The target is a 4'-phosphopantetheinyl transferase domain-containing protein from Hypocreales.

Target sequence: MKPPRFFPLPINIGTDICQISRIQAIVSGPRGSRFVDRILAPEERQTMKQRGLDVAESKNRESQSYADDLRKQAAFLAGRFAAKEAAIKAHSHRRLTFHDVIIEPRRNLLPEVSGSRLGSGPPVARIKGKTEADEDETAMVSISHDGDYATAVVLAHDPSVTRAPEA

Starting minibinder sequence: DEAARLRAENEQLLDGLRFYTLDSAERFARPLPLDTPEQVAYRAEARDFLRRFEALAAEAERDPSRLPELRRLVDDYLDRVEAR

Structure prediction before any mutation:
Amino acid sequence: MKPPRFFPLPINIGTDICQISRIQAIVSGPRGSRFVDRILAPEERQTMKQRGLDVAESKNRESQSYADDLRKQAAFLAGRFAAKEAAIKAHSHRRLTFHDVIIEPRRNLLPEVSGSRLGSGPPVARIKGKTEADEDETAMVSISHDGDYATAVVLAHDPSVTRAPEA
Amino acid sequence: DEAARLRAENEQLLDGLRFYTLDSAERFARPLPLDTPEQVAYRAEARDFLRRFEALAAEAERDPSRLPELRRLVDDYLDRVEAR
Repeated sequence: MKPPRFFPLPINIGTDICQISRIQAIVSGPRGSRFVDRILAPEERQTMKQRGLDVAESKNRESQSYADDLRKQAAFLAGRFAAKEAAIKAHSHRRLTFHDVIIEPRRNLLPEVSGSRLGSGPPVARIKGKTEADEDETAMVSISHDGDYATAVVLAHDPSVTRAPEA
Repeated sequence: DEAARLRAENEQLLDGLRFYTLDSAERFARPLPLDTPEQVAYRAEARDFLRRFEALAAEAERDPSRLPELRRLVDDYLDRVEAR
């Protein structure tokens, strides 16, 4: 039996699905702050703050307003968790960390266009280079939420797809 | 009634922590062709954690008084991961 030919393009795909209520339970628990810091890089943490997704510690934890804020935060985090997992899966010969993958608006990668305040466009994933000398790369990402789930798909450059791995 | 609600909330938190922790350990347990010596060490830690988790979870299923030990095993592994 002949082995199949390698896929002809140096691209790979990753997907992931994340249950929002699981994230909500973690972020409301004793490891909540550490979980957020592990998933989000500092600049993404800043984005979450700018979107008003931090849950005020002074709020009554039994209020509906607190529950609503916590749910919104969990949904955002679940989307970012799914996107980062998908990105890791799409890089089959690199071991990426969550902080190696930055989910950001497309305008941040095109400063001339992003000088406009009219919108962010679809998100992209910025993949940090292996070293400071290596340039960061972009990967395409799409994130969806429905019900208690967030899901993401990432399409990324993966040169190993078109070549046999070395022994 | 309130006690039942608290038990349900605790079970949901543990389920979330187990999911996150197991997902993280399984990711590191997988070998990659270009793993560094440091990543090989992380893989060994993840495999050891997964082995211990499976054994203790089976015991805790039969004897719920073992759940605090399971919680400690998970917390200890997460502390090591977070220190990396």

All structures and binding effects described here are computed predictions, not experimental measurements.

## Valine at position 31

The first variant puts valine in place of Pro31, a binder loop residue that grazes target Arg95. Computed binding goes down. The model cannot place the variant reliably, perhaps because the loop depends on proline's rigid ring. The starting sequence remains the working design.

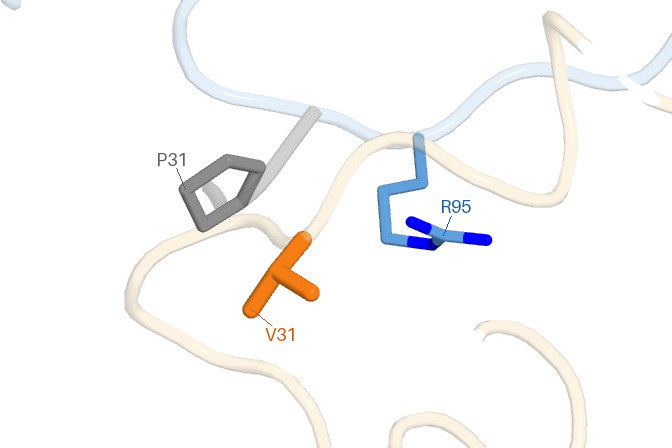
Valine in place of Pro31 near target Arg95, with the old side chain gray, the new one orange and target residues blue. The close-ups each come from a single predicted structure, whose polar contacts are dashed; the discussion ignores those that don't recur across predictions.

## Asparagine at position 28

Asparagine goes in place of Phe28, which rests against target Arg95 from the binder's first helix. Predicted affinity falls sharply, and phenylalanine stays. No dependable binding arrangement emerges; a small amide probably cannot replace a broad ring lying against arginine.

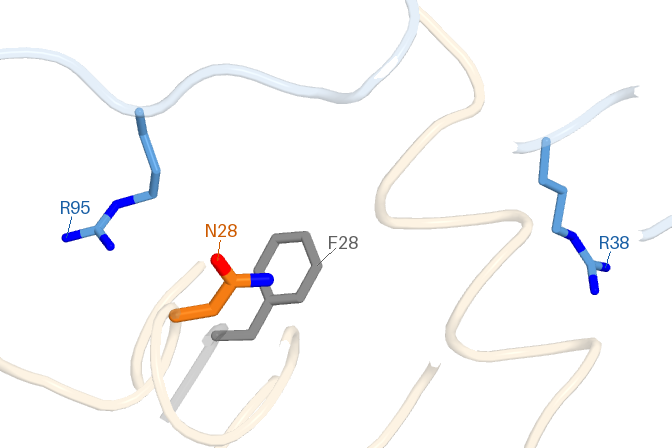
Asparagine in place of Phe28, with target Arg38 and Arg95.

## Tyrosine at position 31

Next comes tyrosine in place of Pro31, at the edge of target Arg95. The variant comes out far behind in the prediction. Its placement is uncertain, as with valine, suggesting that proline's backbone constraint matters more than added surface.

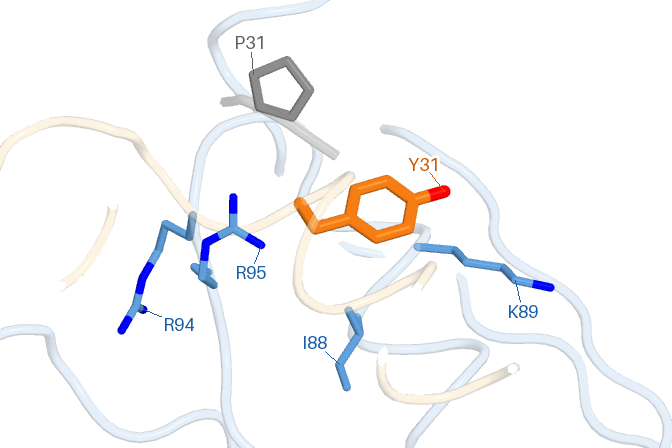
Tyrosine in place of Pro31, overlaid on the earlier pose with target Ile88, Lys89, Arg94 and Arg95.

## Tryptophan at position 81

This variant has tryptophan in place of Val81, which touches target Arg38 from the binder's third helix. The substitution is computed to be unfavorable. The complex is too uncertain to interpret, though the bulky indole may fit poorly here.

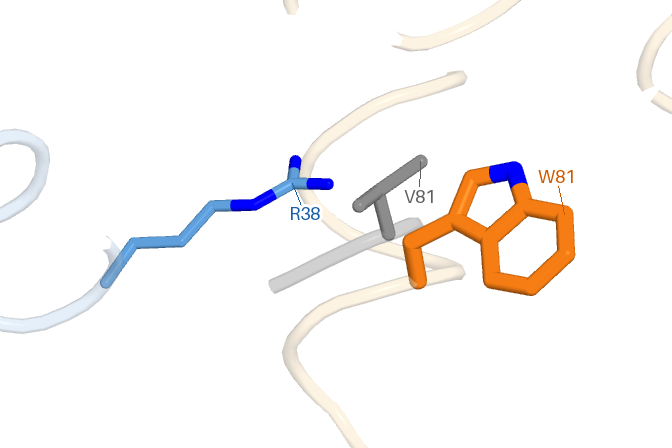
Tryptophan in place of Val81, overlaid on the earlier pose with target Arg38.

## Serine at position 82

Binder Glu82, in the third helix, forms a salt bridge with target Arg31 and lies against target Arg34. With serine in its place, predicted affinity falls. No clear bound position results, plausibly because a negative charge is lost beside these arginines.

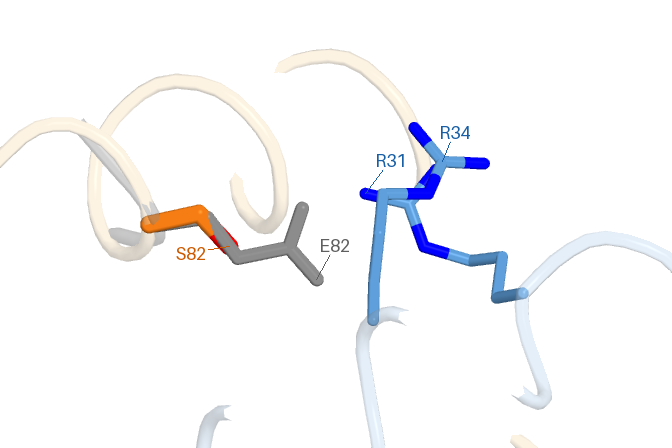
Serine in place of Glu82, overlaid on the earlier pose with target Arg31 and Arg34.

## Proline at position 32

Proline goes in place of Leu32, a binder loop residue nestled against target Arg94 and Arg95. This is predicted to diminish binding greatly. The model settles on no convincing complex; proline may both remove packing surface and distort the loop.

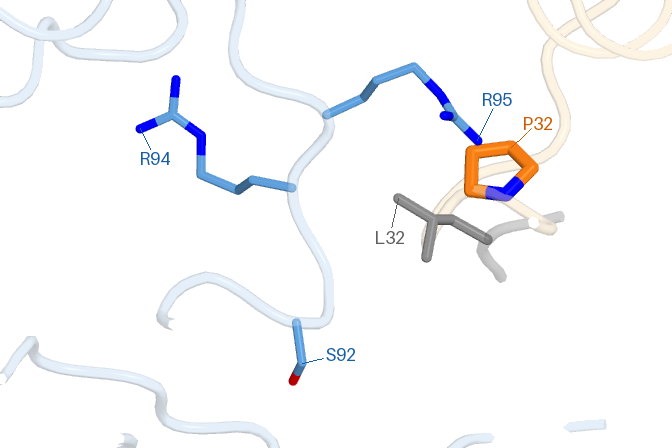
Proline in place of Leu32, overlaid on the earlier pose with target Ser92, Arg94 and Arg95.

## Glutamate at position 20

The binder's first helix takes glutamate in place of Tyr20, which contacts target Phe35, Arg38 and Phe81 and hydrogen-bonds to that arginine. Computed binding goes up, and this variant becomes the working design.

Glu20 still touches target Phe35 and forms a salt bridge with target Arg31. Binder Phe19 gains contact with target Ile23 and Ile26, binder Leu17 trades target Ile26 for Arg31, and binder Ser24 loses its hydrogen bond to target Arg38. Binder Arg27 also no longer sits near the like charge of that arginine. Better charge matching and a snugger Phe19 probably outweigh the lost tyrosine contacts.

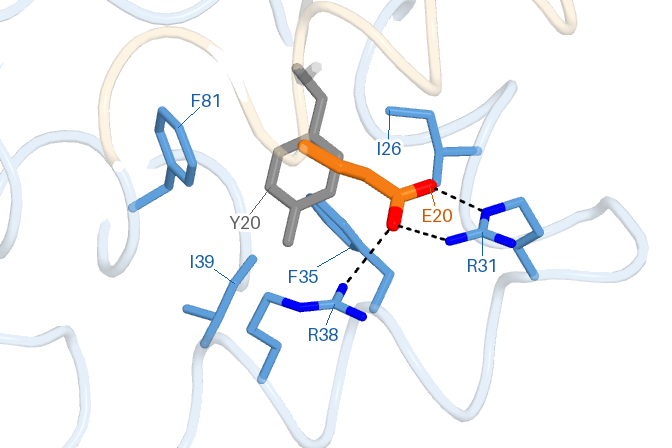
Glutamate in place of Tyr20, with target Ile26, Arg31, Phe35, Arg38, Ile39 and Phe81.

## Aspartate at position 32

Here aspartate stands in place of Leu32, the loop residue lying along target Arg94 and Arg95. Predicted affinity falls steeply, and leucine stays. The variant has no reliable placement. Arginine offers a hydrocarbon stem as well as a charged tip, and this position seems to need nonpolar contact with the stems.

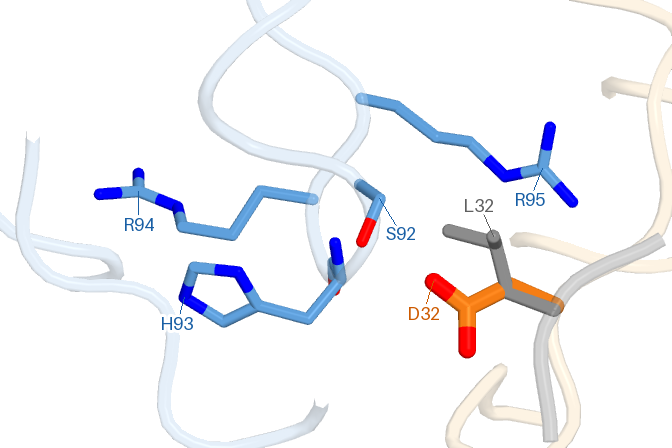
Aspartate in place of Leu32, overlaid on the earlier pose with target Ser92, His93, Arg94 and Arg95.

## Proline at position 82

Proline goes in place of Glu82, which now only brushes target Arg34 and Arg38. The variant comes out behind in the prediction. Pro82 makes just a glancing contact with target Thr97. Like serine, it removes a probably useful charge, and it may also disturb the helix end.

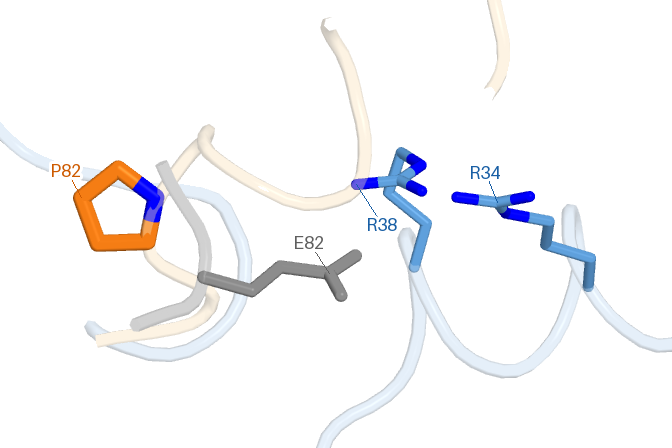
Proline in place of Glu82, with target Arg34 and Arg38.

## Aspartate at position 34

This variant carries aspartate in place of Leu34, a binder loop residue with no persistent target contact. The substitution is predicted to boost binding and joins Glu20 in the working design.

Asp34 has no lasting partner either. Elsewhere, binder Arg43 comes to rest against target Arg95, and binder Phe28 loses contact with target Thr97. These contacts do not explain the gain, though added negative charge may suit so arginine-rich a surface.

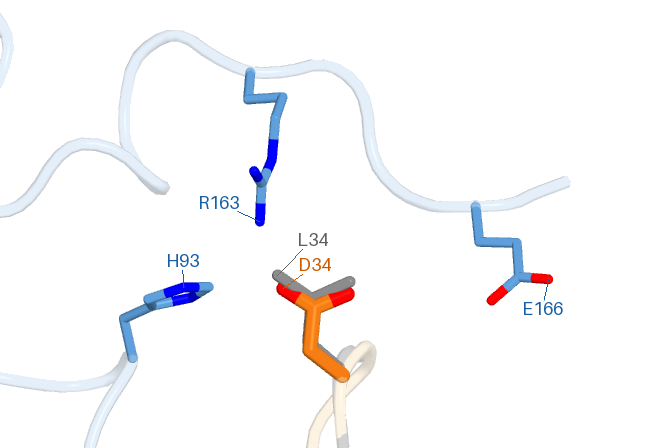
Aspartate in place of Leu34, with target His93, Arg163 and Glu166.

## Serine at position 19

Binder Phe19, in the first helix, sits among target Arg22, Ile23, Ile26, Phe35 and Phe81. With serine in its place, computed binding goes down sharply.

Ser19 makes no stable contact and the binder shifts, breaking the salt bridges from its Asp15 and Glu20 to target Arg22 and Arg31, respectively. The ring appears to anchor the helix in this largely hydrophobic patch, and it is retained.

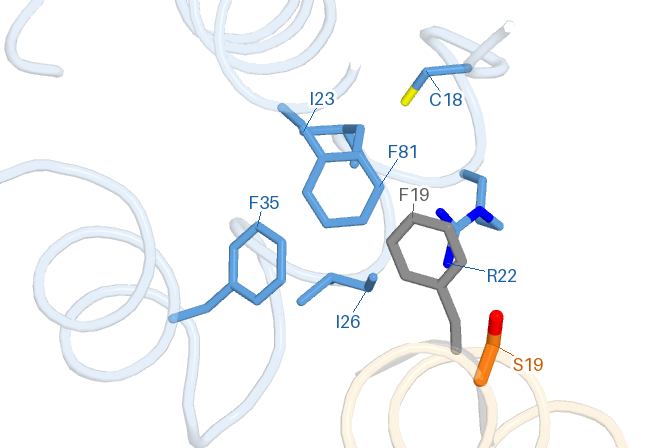
Serine in place of Phe19, with target Cys18, Arg22, Ile23, Ile26, Phe35 and Phe81.

## Alanine at position 20

Alanine goes in place of Glu20, which pairs with target Arg31, touches target Phe35 and shares a backbone hydrogen bond with target Arg38. The substitution is computed to be strongly unfavorable.

Ala20 keeps only the backbone bond, and binder Leu17 also loses target Arg31. Since glutamate outranks both tyrosine and alanine, its advantage likely lies in its charge and not simply in removing a bulky ring.

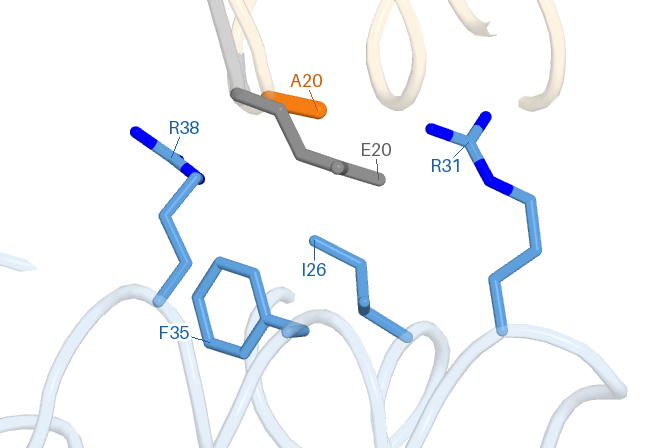
Alanine in place of Glu20, with target Ile26, Arg31, Phe35 and Arg38.

## Aspartate at position 32, alongside Asp34

With binder Asp34 now present, aspartate again goes in place of Leu32, which still leans on target Arg94 and Arg95. The variant comes out far behind in the prediction, with no trustworthy complex. An acid is favored at binder position 34, but here it apparently costs essential packing.

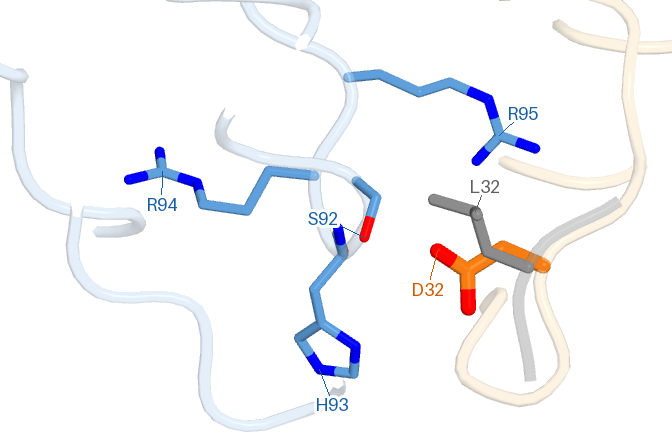
Aspartate in place of Leu32, overlaid on the earlier pose with target Ser92, His93, Arg94 and Arg95.

## Aspartate at position 78

The binder's third helix receives aspartate in place of Leu78, which lies against target Arg38. Predicted affinity falls a long way.

Asp78 does form salt bridges with target Arg31, Arg34 and Arg38, while binder Phe28 loses its backbone hydrogen bond to target Arg95. The new ion pairs may not repay the lost packing, the cost of stripping water from a charge, and aspartate's poor fit in helices.

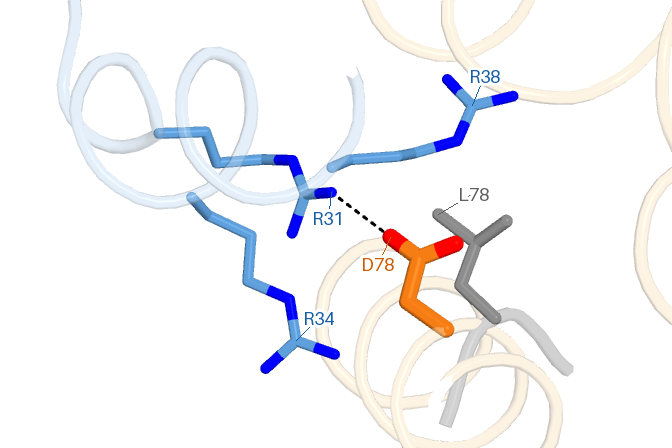
Aspartate in place of Leu78, with target Arg31, Arg34 and Arg38.

## Glutamate at position 28

Glutamate goes in place of Phe28, which holds target Arg95 through packing and a backbone hydrogen bond. Computed binding goes down.

Glu28 only skims that arginine. Binder Arg27 gains a backbone hydrogen bond to it, but binder Asp35 loses its salt bridge there and binder Arg43 its packing. As with asparagine, a polar side chain seems a poor substitute for the ring.

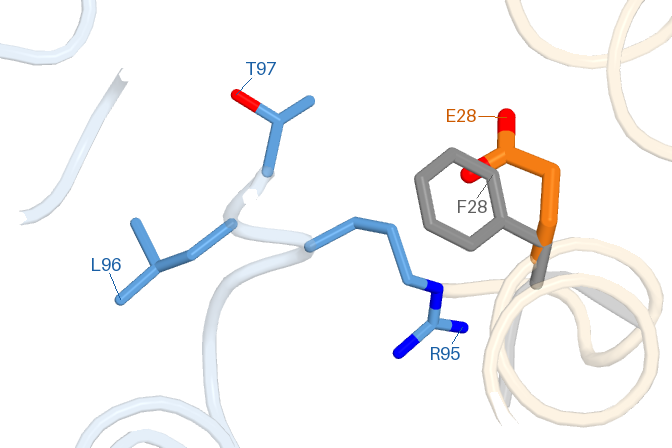
Glutamate in place of Phe28, with target Arg95, Leu96 and Thr97.

## Glutamate at position 71

This variant has glutamate in place of Arg71, which grazes target Arg31 from the binder's third helix. Predicted affinity rises, and the substitution enters the working design.

Glu71 forms a salt bridge with target Arg31, likely turning repulsion into attraction. Binder Asp75 and Asp79 gain salt bridges with target Arg38, and binder Phe28 reaches target Leu96. Some contacts lapse, including backbone hydrogen bonds from binder Glu20 and Asp75 to target Arg38 and Arg34, respectively.

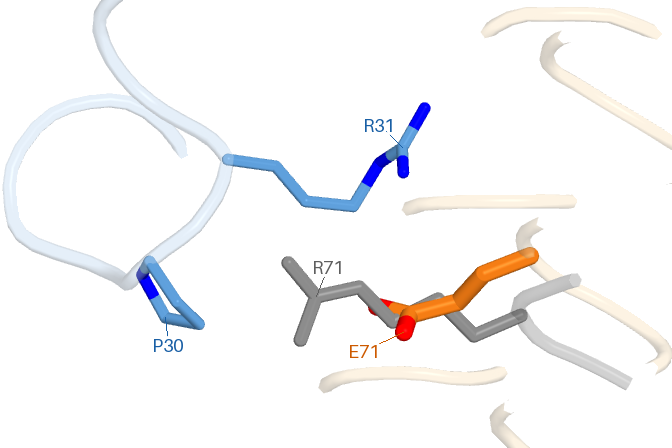
Glutamate in place of Arg71, with target Pro30 and Arg31.

## What the predictions favor

The best design overall carries Glu20, Asp34 and Glu71, and comes out far ahead of the start in the prediction, with a confidently modelled interface.

Final sequence: DEAARLRAENEQLLDGLRFETLDSAERFARPLPDDTPEQVAYRAEARDFLRRFEALAAEAERDPSRLPELERLVDDYLDRVEAR

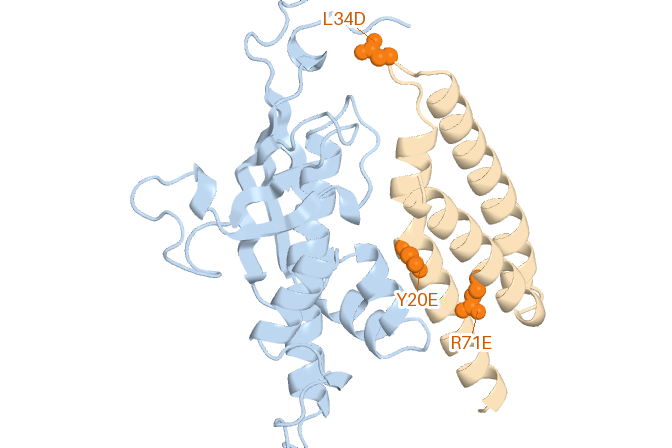
The whole final complex, with the target pale blue, the binder pale orange and side chains that differ from the start as orange spheres.

The predictions favor a binder that surrounds firm nonpolar contacts with acidic side chains. On the binder, the aromatic Phe19 covers the target patch of Ile23, Ile26, Phe35 and Phe81. Binder Phe28 and Leu32 hold the target loop from Arg94 to Leu96, and binder Leu78 rests on target Arg38.

Among the binder's acids, Glu20, Glu71, Asp75, Asp79 and Glu82 engage the target cluster of Arg31, Arg34 and Arg38, while Asp15 and Asp35 pair with target Arg22 and Arg95, respectively. Binder Asp34 is favored without a direct partner, and binder Arg27 supplies a positive charge for target Glu85.

The predictions argue against replacing binder Pro31, putting tryptophan at position 81, removing the acid at 20 or 82, or introducing proline at 32. Above all, they favor keeping binder positions 19, 28, 32 and 78 large and nonpolar, even where a nearby target arginine seems to invite a salt bridge.